# Substitutions in a nanobody against a DUF222 domain-containing protein

The target was a DUF222 domain-containing protein from Micrococcaceae.

Target sequence: MDIEKLWDRLEPETRQWLLDNPGCRILPRAVVAAITKATGAQLEQDRHGETVLSPSDCDFIRTAAHLQDAHSHKSP

Starting nanobody binder, numbered sequentially along the chain: ELQLVESGGGLVQAGGSLTVSCAASGSTLSNYDLGWSRQAPGKERELVAEIDRDGSTSYADTVKGRFTISRDNAKNTLYLQMNSLKPEDTAMYYCAAFKLNTRNGGLSFYWGQGTQVTVSG

Modelled complex:
Amino acid sequence: MDIEKLWDRLEPETRQWLLDNPGCRILPRAVVAAITKATGAQLEQDRHGETVLSPSDCDFIRTAAHLQDAHSHKSP
Amino acid sequence: ELQLVESGGGLVQAGGSLTVSCAASGSTLSNYDLGWSRQAPGKERELVAEIDRDGSTSYADTVKGRFTISRDNAKNTLYLQMNSLKPEDTAMYYCAAFKLNTRNGGLSFYWGQGTQVTVSG
């Protein structure tokens, strides 16, 4: 999966879950379903039927989470 | 709206067992996929176990064979039975509930404040 290409099509709540859980490589089934519904993407599964984020997907989400934190601490 | 409260955490010796519970209020759990996540000090949060609306379960490899997730929809409660505990299981344990609105693709999720499990020895 290339989460960066899908990012802007995700529902806000789905993006927020990912930002809150940036190291969670194994996605909850409801989150997988939300991504699929919003994007139409067919997500790869491992041999156990789990949807696992790639290391690069996790790095993208960590960066996005850090940017969200930096924006939140800005003063007017 | 759904509120989740974890309980049952505590100090336990390595090799011991502990059950943590998650009580829900404000709505019924019956339409939610449920899970337990944990976060150890200095680590990122990880999914430990999941049980869907139909009772199908999955587990992280690090806990398979030692932990059992279960749900009791009549009591509006989620459980995690932890056996053969190890010091590396020490973490704050969070329950979570997920509901996908299949009409618009919206995801609702809720989690509690967590319950601390500390494994010594």

All structures and outcomes were computational predictions, and none was measured in an assay.

## Ser58 to Arg and Phe109 to Arg

The first candidate put arginine at two binder positions: Ser58 in CDR2, which grazed target Arg29 and Glu50, and Phe109 in CDR3, which lay against target Trp17. Predicted binding worsened, and the starting design was kept. No reliable pose emerged. Losing the aromatic contact may have mattered, but the substitutions were not separated.

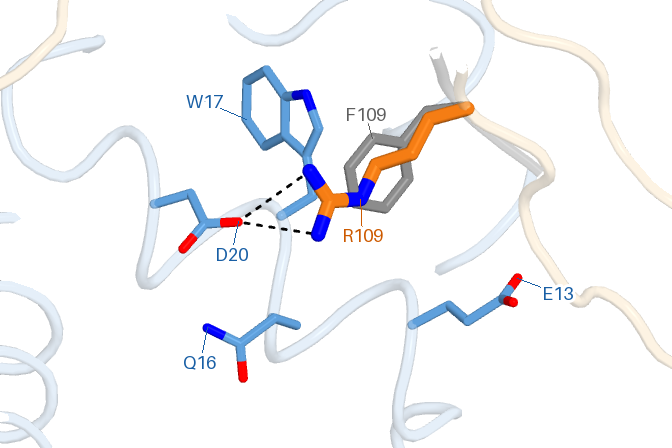
Phe109 to Arg with target Glu13, Gln16 and Trp17, the old side chain in gray, the new in orange and the target's residues in blue. Throughout, dashed lines are the polar contacts of just the one model drawn; only those that persist from model to model count as bonds in the text.

## Ser58 to Lys, Thr102 to Trp and Phe109 to Trp

Binder Ser58 next became lysine, while Phe109 and Thr102, whose backbone hydrogen-bonded to target Lys37, became tryptophan. Of this candidate and the starting design, the better predicted binder was the candidate, and all three substitutions were carried forward.

Lys58 met target Arg29 and hydrogen-bonded to the backbone of target Gly49, while Trp102 kept the backbone bond. Trp109 covered Glu13 and Gln16 as well as Trp17 on a target helix. The broader coverage plausibly helped, although no single substitution could be credited.

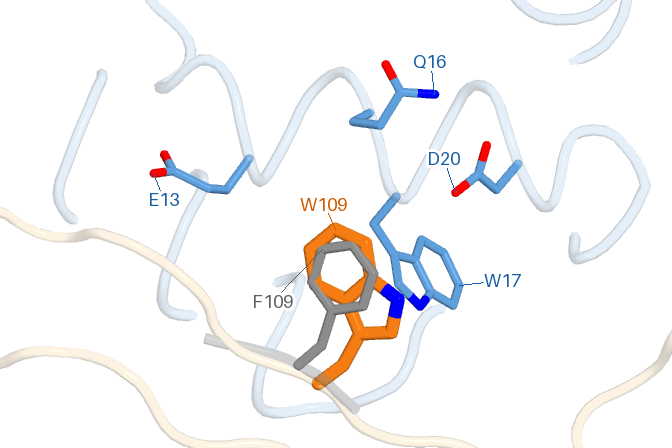
Phe109 to Trp with target Glu13, Gln16 and Trp17.

## Phe98 to Tyr and Gly105 to Asp

In CDR3, tyrosine replaced Phe98, which sat among target Trp17, Pro28, Ala30 and Val31, and aspartate replaced Gly105, which scarcely reached target Glu11, Ala34 and Lys37. With both introduced, computed affinity rose, and this became the best design so far.

Tyr98 kept the old ring's partners except Val31. Asp105 formed a salt bridge with target Lys37 despite the nearby negative charge of Glu11. Elsewhere, binder Arg45 gained a hydrogen bond to target Asn21, while binder Lys58 lost its bond to Gly49. Both the salt bridge and the added hydroxyl could have contributed.

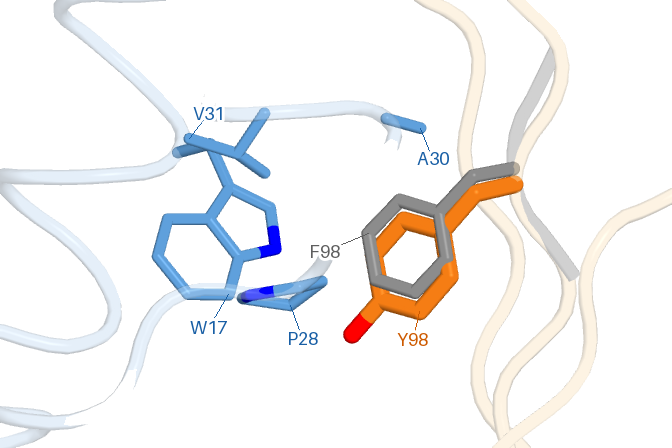
Phe98 to Tyr with target Trp17, Pro28, Ala30 and Val31.

## Asn101 to Tyr, Trp102 to Ser and Asp105 to Arg

Three binder residues around target Lys37 were changed: the marginally touching Asn101 to tyrosine, the backbone-bonded Trp102 to serine, and the salt-bridged Asp105 to arginine. The model suggested that recognition was essentially unaffected, and the candidate was not adopted.

Arg105 found no stable partner, and the backbone bond passed to Tyr101. Binder Leu47, Lys58 and Leu107 gained contacts with target Pro28, Arg29 and Val31, respectively, perhaps offsetting the lost salt bridge.

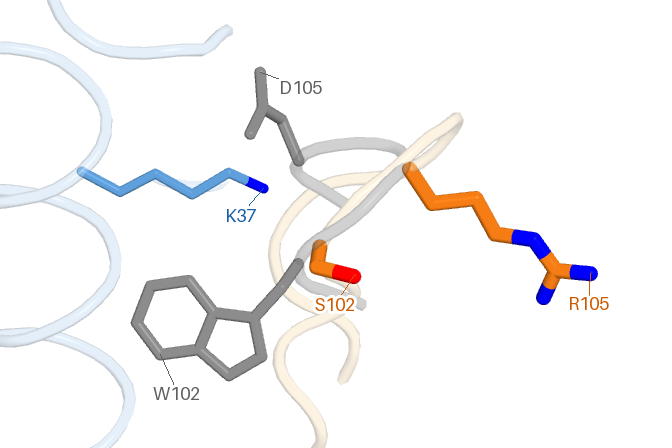
Asp105 to Arg and Trp102 to Ser with target Lys37, the old binder laid onto the new pose.

## Glu50 to Gln, Tyr98 to Phe and Asn104 to Glu

Binder Glu50 in CDR2, which rested on target Pro28 and Arg29 and hydrogen-bonded to the Arg29 backbone, became glutamine. Tyr98, against target Trp17, Pro28 and Ala30, reverted to phenylalanine, and Asn104, without a steady partner, became glutamate. Following these substitutions, the target was expected to be bound far worse than by the best design so far, so they were dropped. The complex could not be modelled confidently, leaving the cause unresolved.

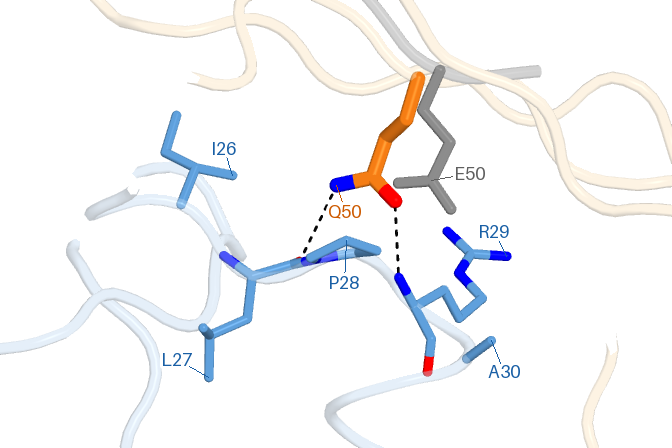
Glu50 to Gln with target Pro28, Arg29 and Ala30.

## Tyr98 to Phe

This candidate removed only the hydroxyl of binder Tyr98, the ring beside target Trp17, Pro28 and Ala30. The substitution weakened predicted binding, and tyrosine stayed. Phe98 still met Trp17 and Pro28 but no longer Ala30. The hydroxyl thus appeared useful, perhaps for positioning the ring, since it showed no hydrogen bond to the target.

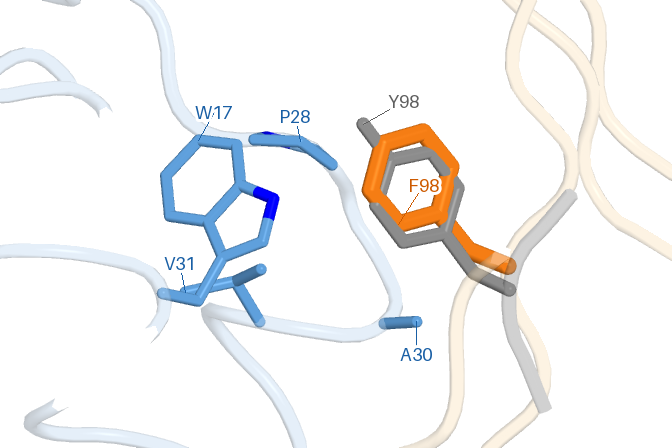
Tyr98 to Phe with target Trp17, Pro28 and Ala30.

## Tyr98 to Val

The same binder ring was replaced by a small, branched valine. Predicted binding worsened greatly, and the substitution was discarded. No dependable pose was obtained, but valine was probably too short to span target Trp17 and Pro28, whose rings both make good partners for an aromatic side chain.

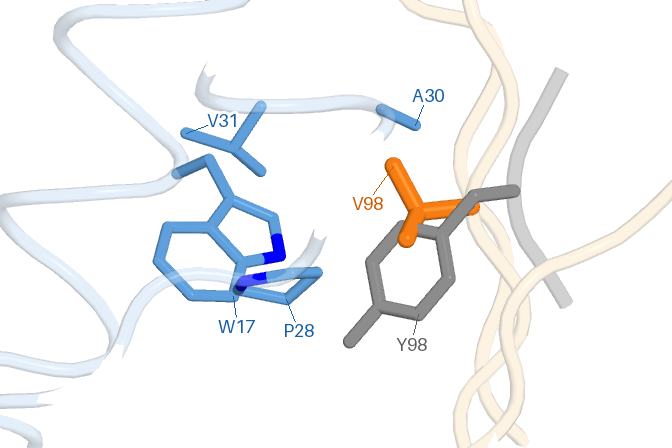
Tyr98 to Val with target Trp17, Pro28 and Ala30.

## Glu50 to Leu

Leucine replaced binder Glu50 at its contact with target Pro28 and Arg29. Between this candidate and the best design so far, the latter was the better predicted binder and was kept.

Leu50 settled against the nonpolar target loop residues Ile26, Leu27 and Pro28, but the hydrogen bond to the Arg29 backbone vanished. Hydrophobic contact apparently could not replace it, even with a new bond from binder Asp33 to the backbone of target Ala30.

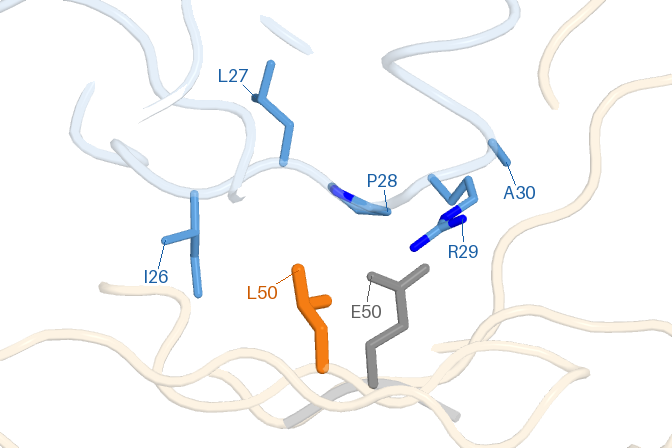
Glu50 to Leu with target Ile26, Leu27, Pro28 and Arg29.

## Glu50 to Tyr

Binder Glu50, partner of the target's Arg29 backbone, was then changed to tyrosine. With the ring introduced, computed affinity fell sharply, and glutamate was retained. The binder could not be placed reliably. A bulky, rigid phenol presumably could not reproduce the carboxylate's geometry or charge.

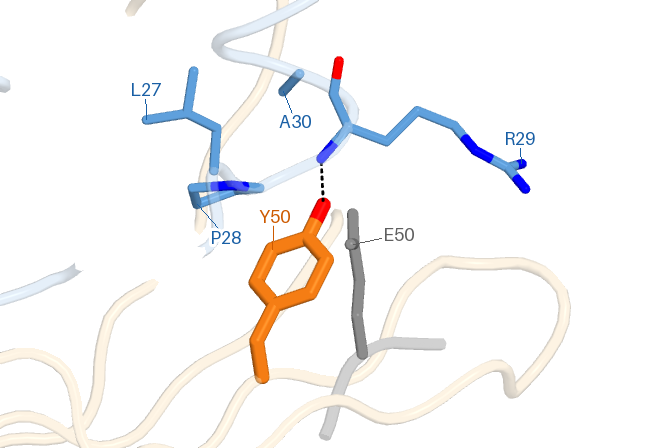
Glu50 to Tyr with target Leu27, Pro28 and Arg29.

## Glu50 to Val and Lys58 to His

Valine replaced binder Glu50 beside target Pro28 and Arg29, and histidine replaced binder Lys58, by now salt-bridged to the target's own Glu50. The model suggested that the pair severely hindered recognition, and neither was kept.

Val50 touched target Ile26 and Pro28, while His58 touched target Ile26 and Glu50 and hydrogen-bonded to Asp46. The Arg29 backbone bond, the salt bridge and binder Arg45's bond to Asn21 all disappeared, which likely outweighed these gains.

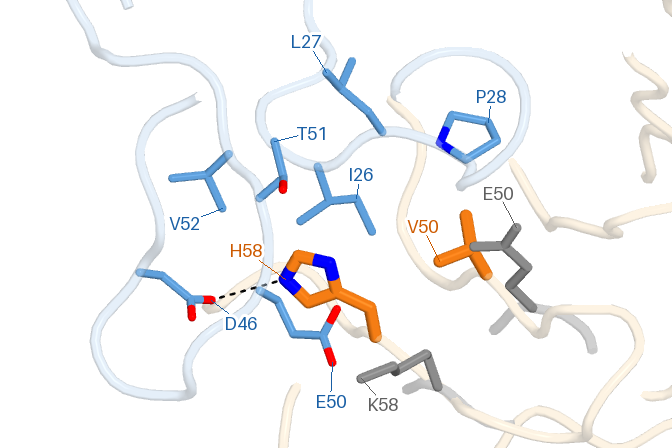
Lys58 to His and Glu50 to Val with target Ile26, Pro28, Asp46 and Glu50.

## Asp52 to Thr and Leu107 to Trp

Asp52 in CDR2, salt-bridged to target Arg29, became threonine, and Leu107 in CDR3, against target Ala30, became tryptophan. Following these changes, the target was expected to be bound far less well, and the candidate was set aside. Without a trustworthy pose, lost charge pairing and crowding by the indole both remained possible causes.

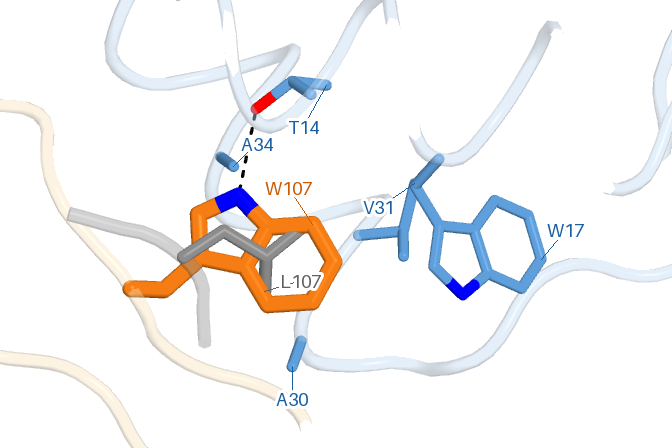
Leu107 to Trp with target Thr14, Ala30, Val31 and Ala34.

## Leu100 to Trp

Leu100 in CDR3, which lay on Ala33 and Ala34 of a target helix, was enlarged to tryptophan. This left predicted binding about unchanged, so leucine stayed. Trp100 additionally reached target Ala30 and Lys37, but the wider contact brought no evident benefit.

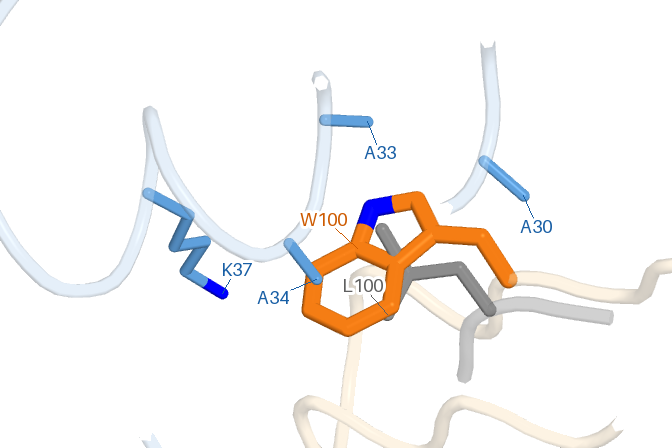
Leu100 to Trp with target Ala30, Ala33, Ala34 and Lys37.

## Tyr98 to Trp, Trp102 to Tyr and Trp109 to Met

Binder Tyr98, against target Trp17, Pro28 and Ala30, became tryptophan. Trp102, backbone-bonded to target Lys37, became tyrosine, and Trp109, over target Glu13, Gln16 and Trp17, became methionine. Predicted binding worsened greatly, and none was carried forward.

Tyr102 and Met109 preserved their predecessors' contacts, whereas Trp98 lost Ala30. Binder framework residues Glu44 and Arg45 changed partners along the target loop from Asn21 to Gly23, and binder Glu50 lost its packing against Arg29. This suggested a less favorable seating of the whole binder, attributable to no one substitution.

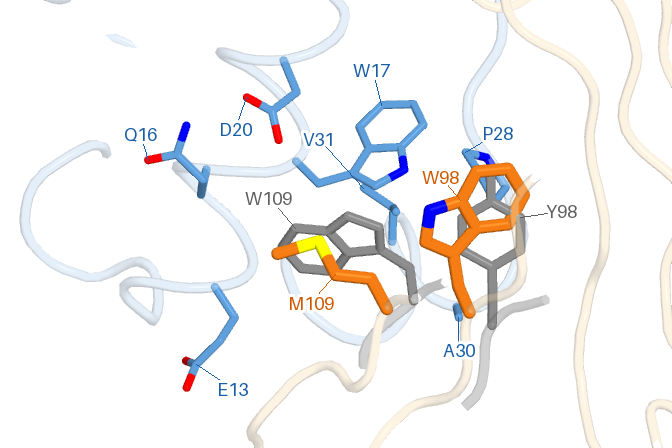
Trp109 to Met and Tyr98 to Trp with target Glu13, Gln16, Trp17 and Pro28.

## Trp102 to Gln, Leu107 to Arg and Trp109 to Met

Methionine again replaced binder Trp109 on the target's Trp17 helix, now with glutamine for Trp102 beside target Lys37 and arginine for Leu107 beside target Ala30. Of the two designs, the best so far remained much the better predicted binder. The candidate had no credible pose. Arginine's charge may have suited the nonpolar patch poorly, though its effect was not isolated.

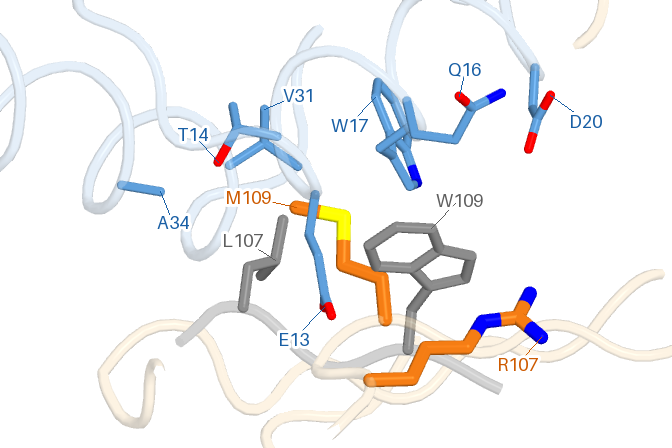
Trp109 to Met and Leu107 to Arg with target Thr14, Trp17, Val31 and Ala34.

## Glu50 to Ala and Asp52 to Tyr

Both binder carboxylates engaging target Arg29 were replaced, Glu50 by alanine and Asp52 by tyrosine. With these introduced, computed affinity fell steeply, and both acids were retained. The pose was uncertain, but losing the partners of both the backbone and the side chain of Arg29 was a likely cause.

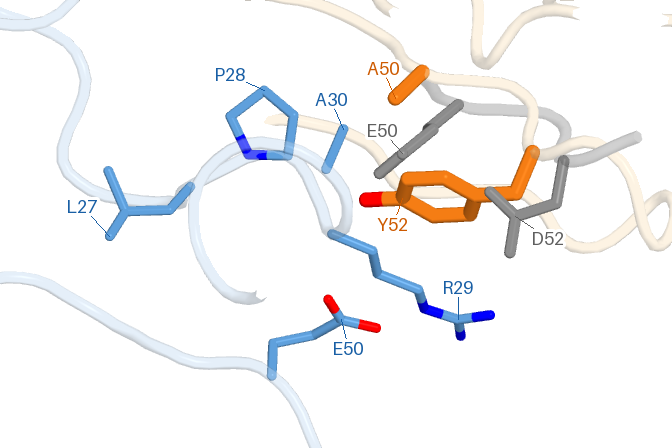
Asp52 to Tyr and Glu50 to Ala with target Pro28, Arg29 and Ala30.

## Leu100 to Phe

Phenylalanine replaced binder Leu100 over target Ala33 and Ala34. The model suggested that this enhanced recognition, and the candidate became the best design so far.

Phe100 added target Ala30 and Lys37, and binder Leu47 and Lys58 gained contacts around target Pro28, although binder Tyr98 lost Ala30 and Trp109 lost Gln16. Small alanines plausibly offered a flat bed for the ring. Tryptophan had reached the same residues without benefit, so the contacts alone did not explain the gain; the smaller ring may have fitted more comfortably.

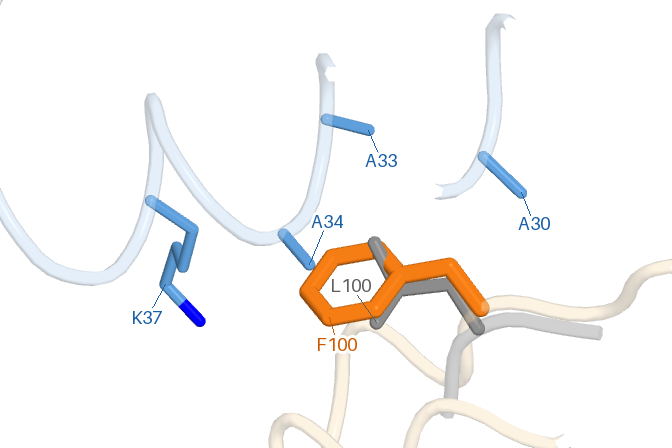
Leu100 to Phe with target Ala30, Ala33, Ala34 and Lys37.

## Asp33 to Asn and Tyr98 to Phe

Asp33 in CDR1, which only brushed target Arg29 and Ala30, became asparagine, and binder Tyr98, against target Trp17 and Pro28, became phenylalanine. Afterwards the target was expected to be bound less well, and the pair was dropped. Both positions kept their contacts, and only binder Leu107's contact with target Ala34 was lost. This explained little, but the result agreed with that of Tyr98 to Phe alone.

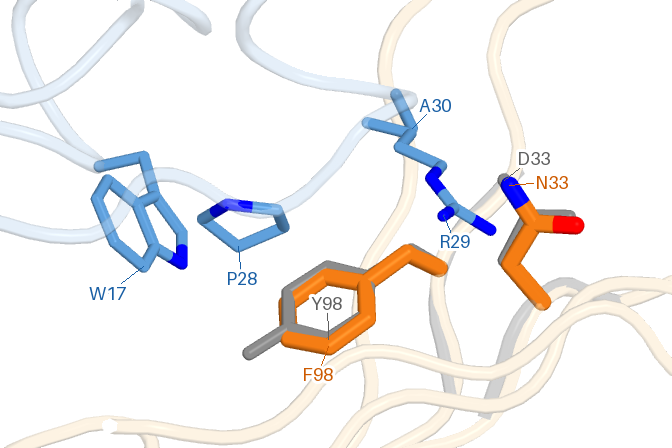
Tyr98 to Phe and Asp33 to Asn with target Trp17, Pro28, Arg29 and Ala30.

## Asp33 to Glu and Leu107 to Asn

The peripheral binder Asp33 was lengthened to glutamate, and Leu107, now nestled among target Thr14, Ala30, Val31 and Ala34, became asparagine. The pair greatly weakened predicted binding and was discarded. No convincing pose resulted. A polar amide probably suited that largely nonpolar site poorly, although glutamate may also have contributed.

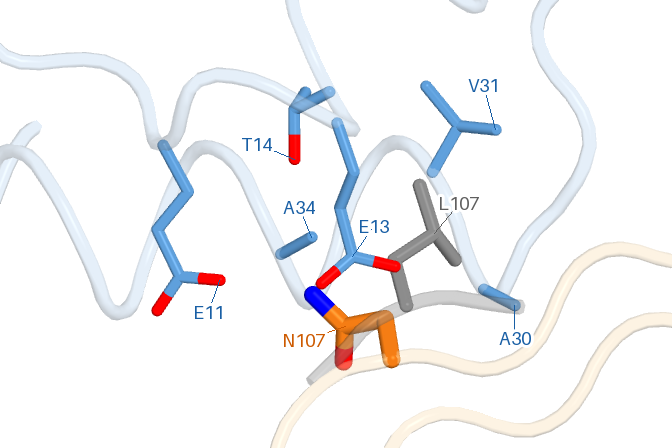
Leu107 to Asn with target Thr14, Ala30, Val31 and Ala34.

## The resulting design and the target's preferences

The best design overall combined Ser58 to Lys, Phe98 to Tyr, Leu100 to Phe, Thr102 to Trp, Gly105 to Asp and Phe109 to Trp. It was predicted to bind far better than the starting nanobody, with moderate confidence in the interface.

Final sequence: ELQLVESGGGLVQAGGSLTVSCAASGSTLSNYDLGWSRQAPGKERELVAEIDRDGSTKYADTVKGRFTISRDNAKNTLYLQMNSLKPEDTAMYYCAAYKFNWRNDGLSWYWGQGTQVTVSG

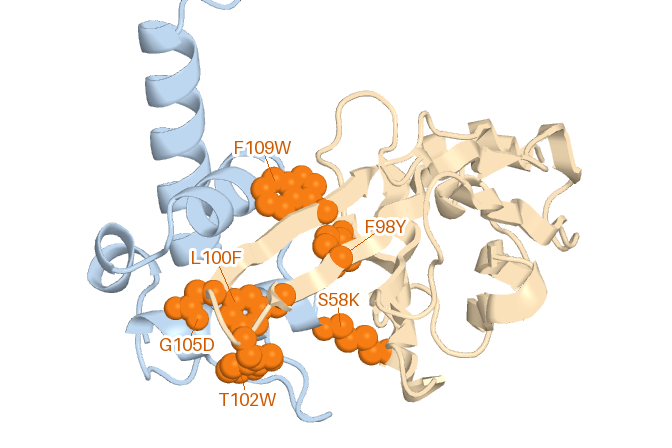
The final complex, with the target in pale blue, the binder in pale orange and side chains differing from the start as orange spheres.

In CDR2, the predictions favored acidic partners for target Arg29: binder Glu50 for its backbone and Asp52 for its charge, supported by hydrogen bonds from Ser56. Further salt bridges joined binder Glu44, Lys58 and Asp105 to target Arg62, Glu50 and Lys37, respectively, although their individual value was not established.

In CDR3, they favored aromatic and nonpolar side chains of suitable size. Single substitutions supported Tyr98 against target Trp17 and Pro28, and Phe100 on the target's alanine-rich helix face. Support for Leu107 between the target helices, Trp109 over target Glu13 and Trp17, and Trp102 near target Lys37 came only from combined substitutions.

The predictions argued against replacing binder Glu50 or stripping Tyr98 of its hydroxyl or ring and, less directly, against removing the charge at binder position 52 or putting polar or bulky residues at 107. They did not reward added contact in itself, since a larger side chain could touch more of the target and fare no better.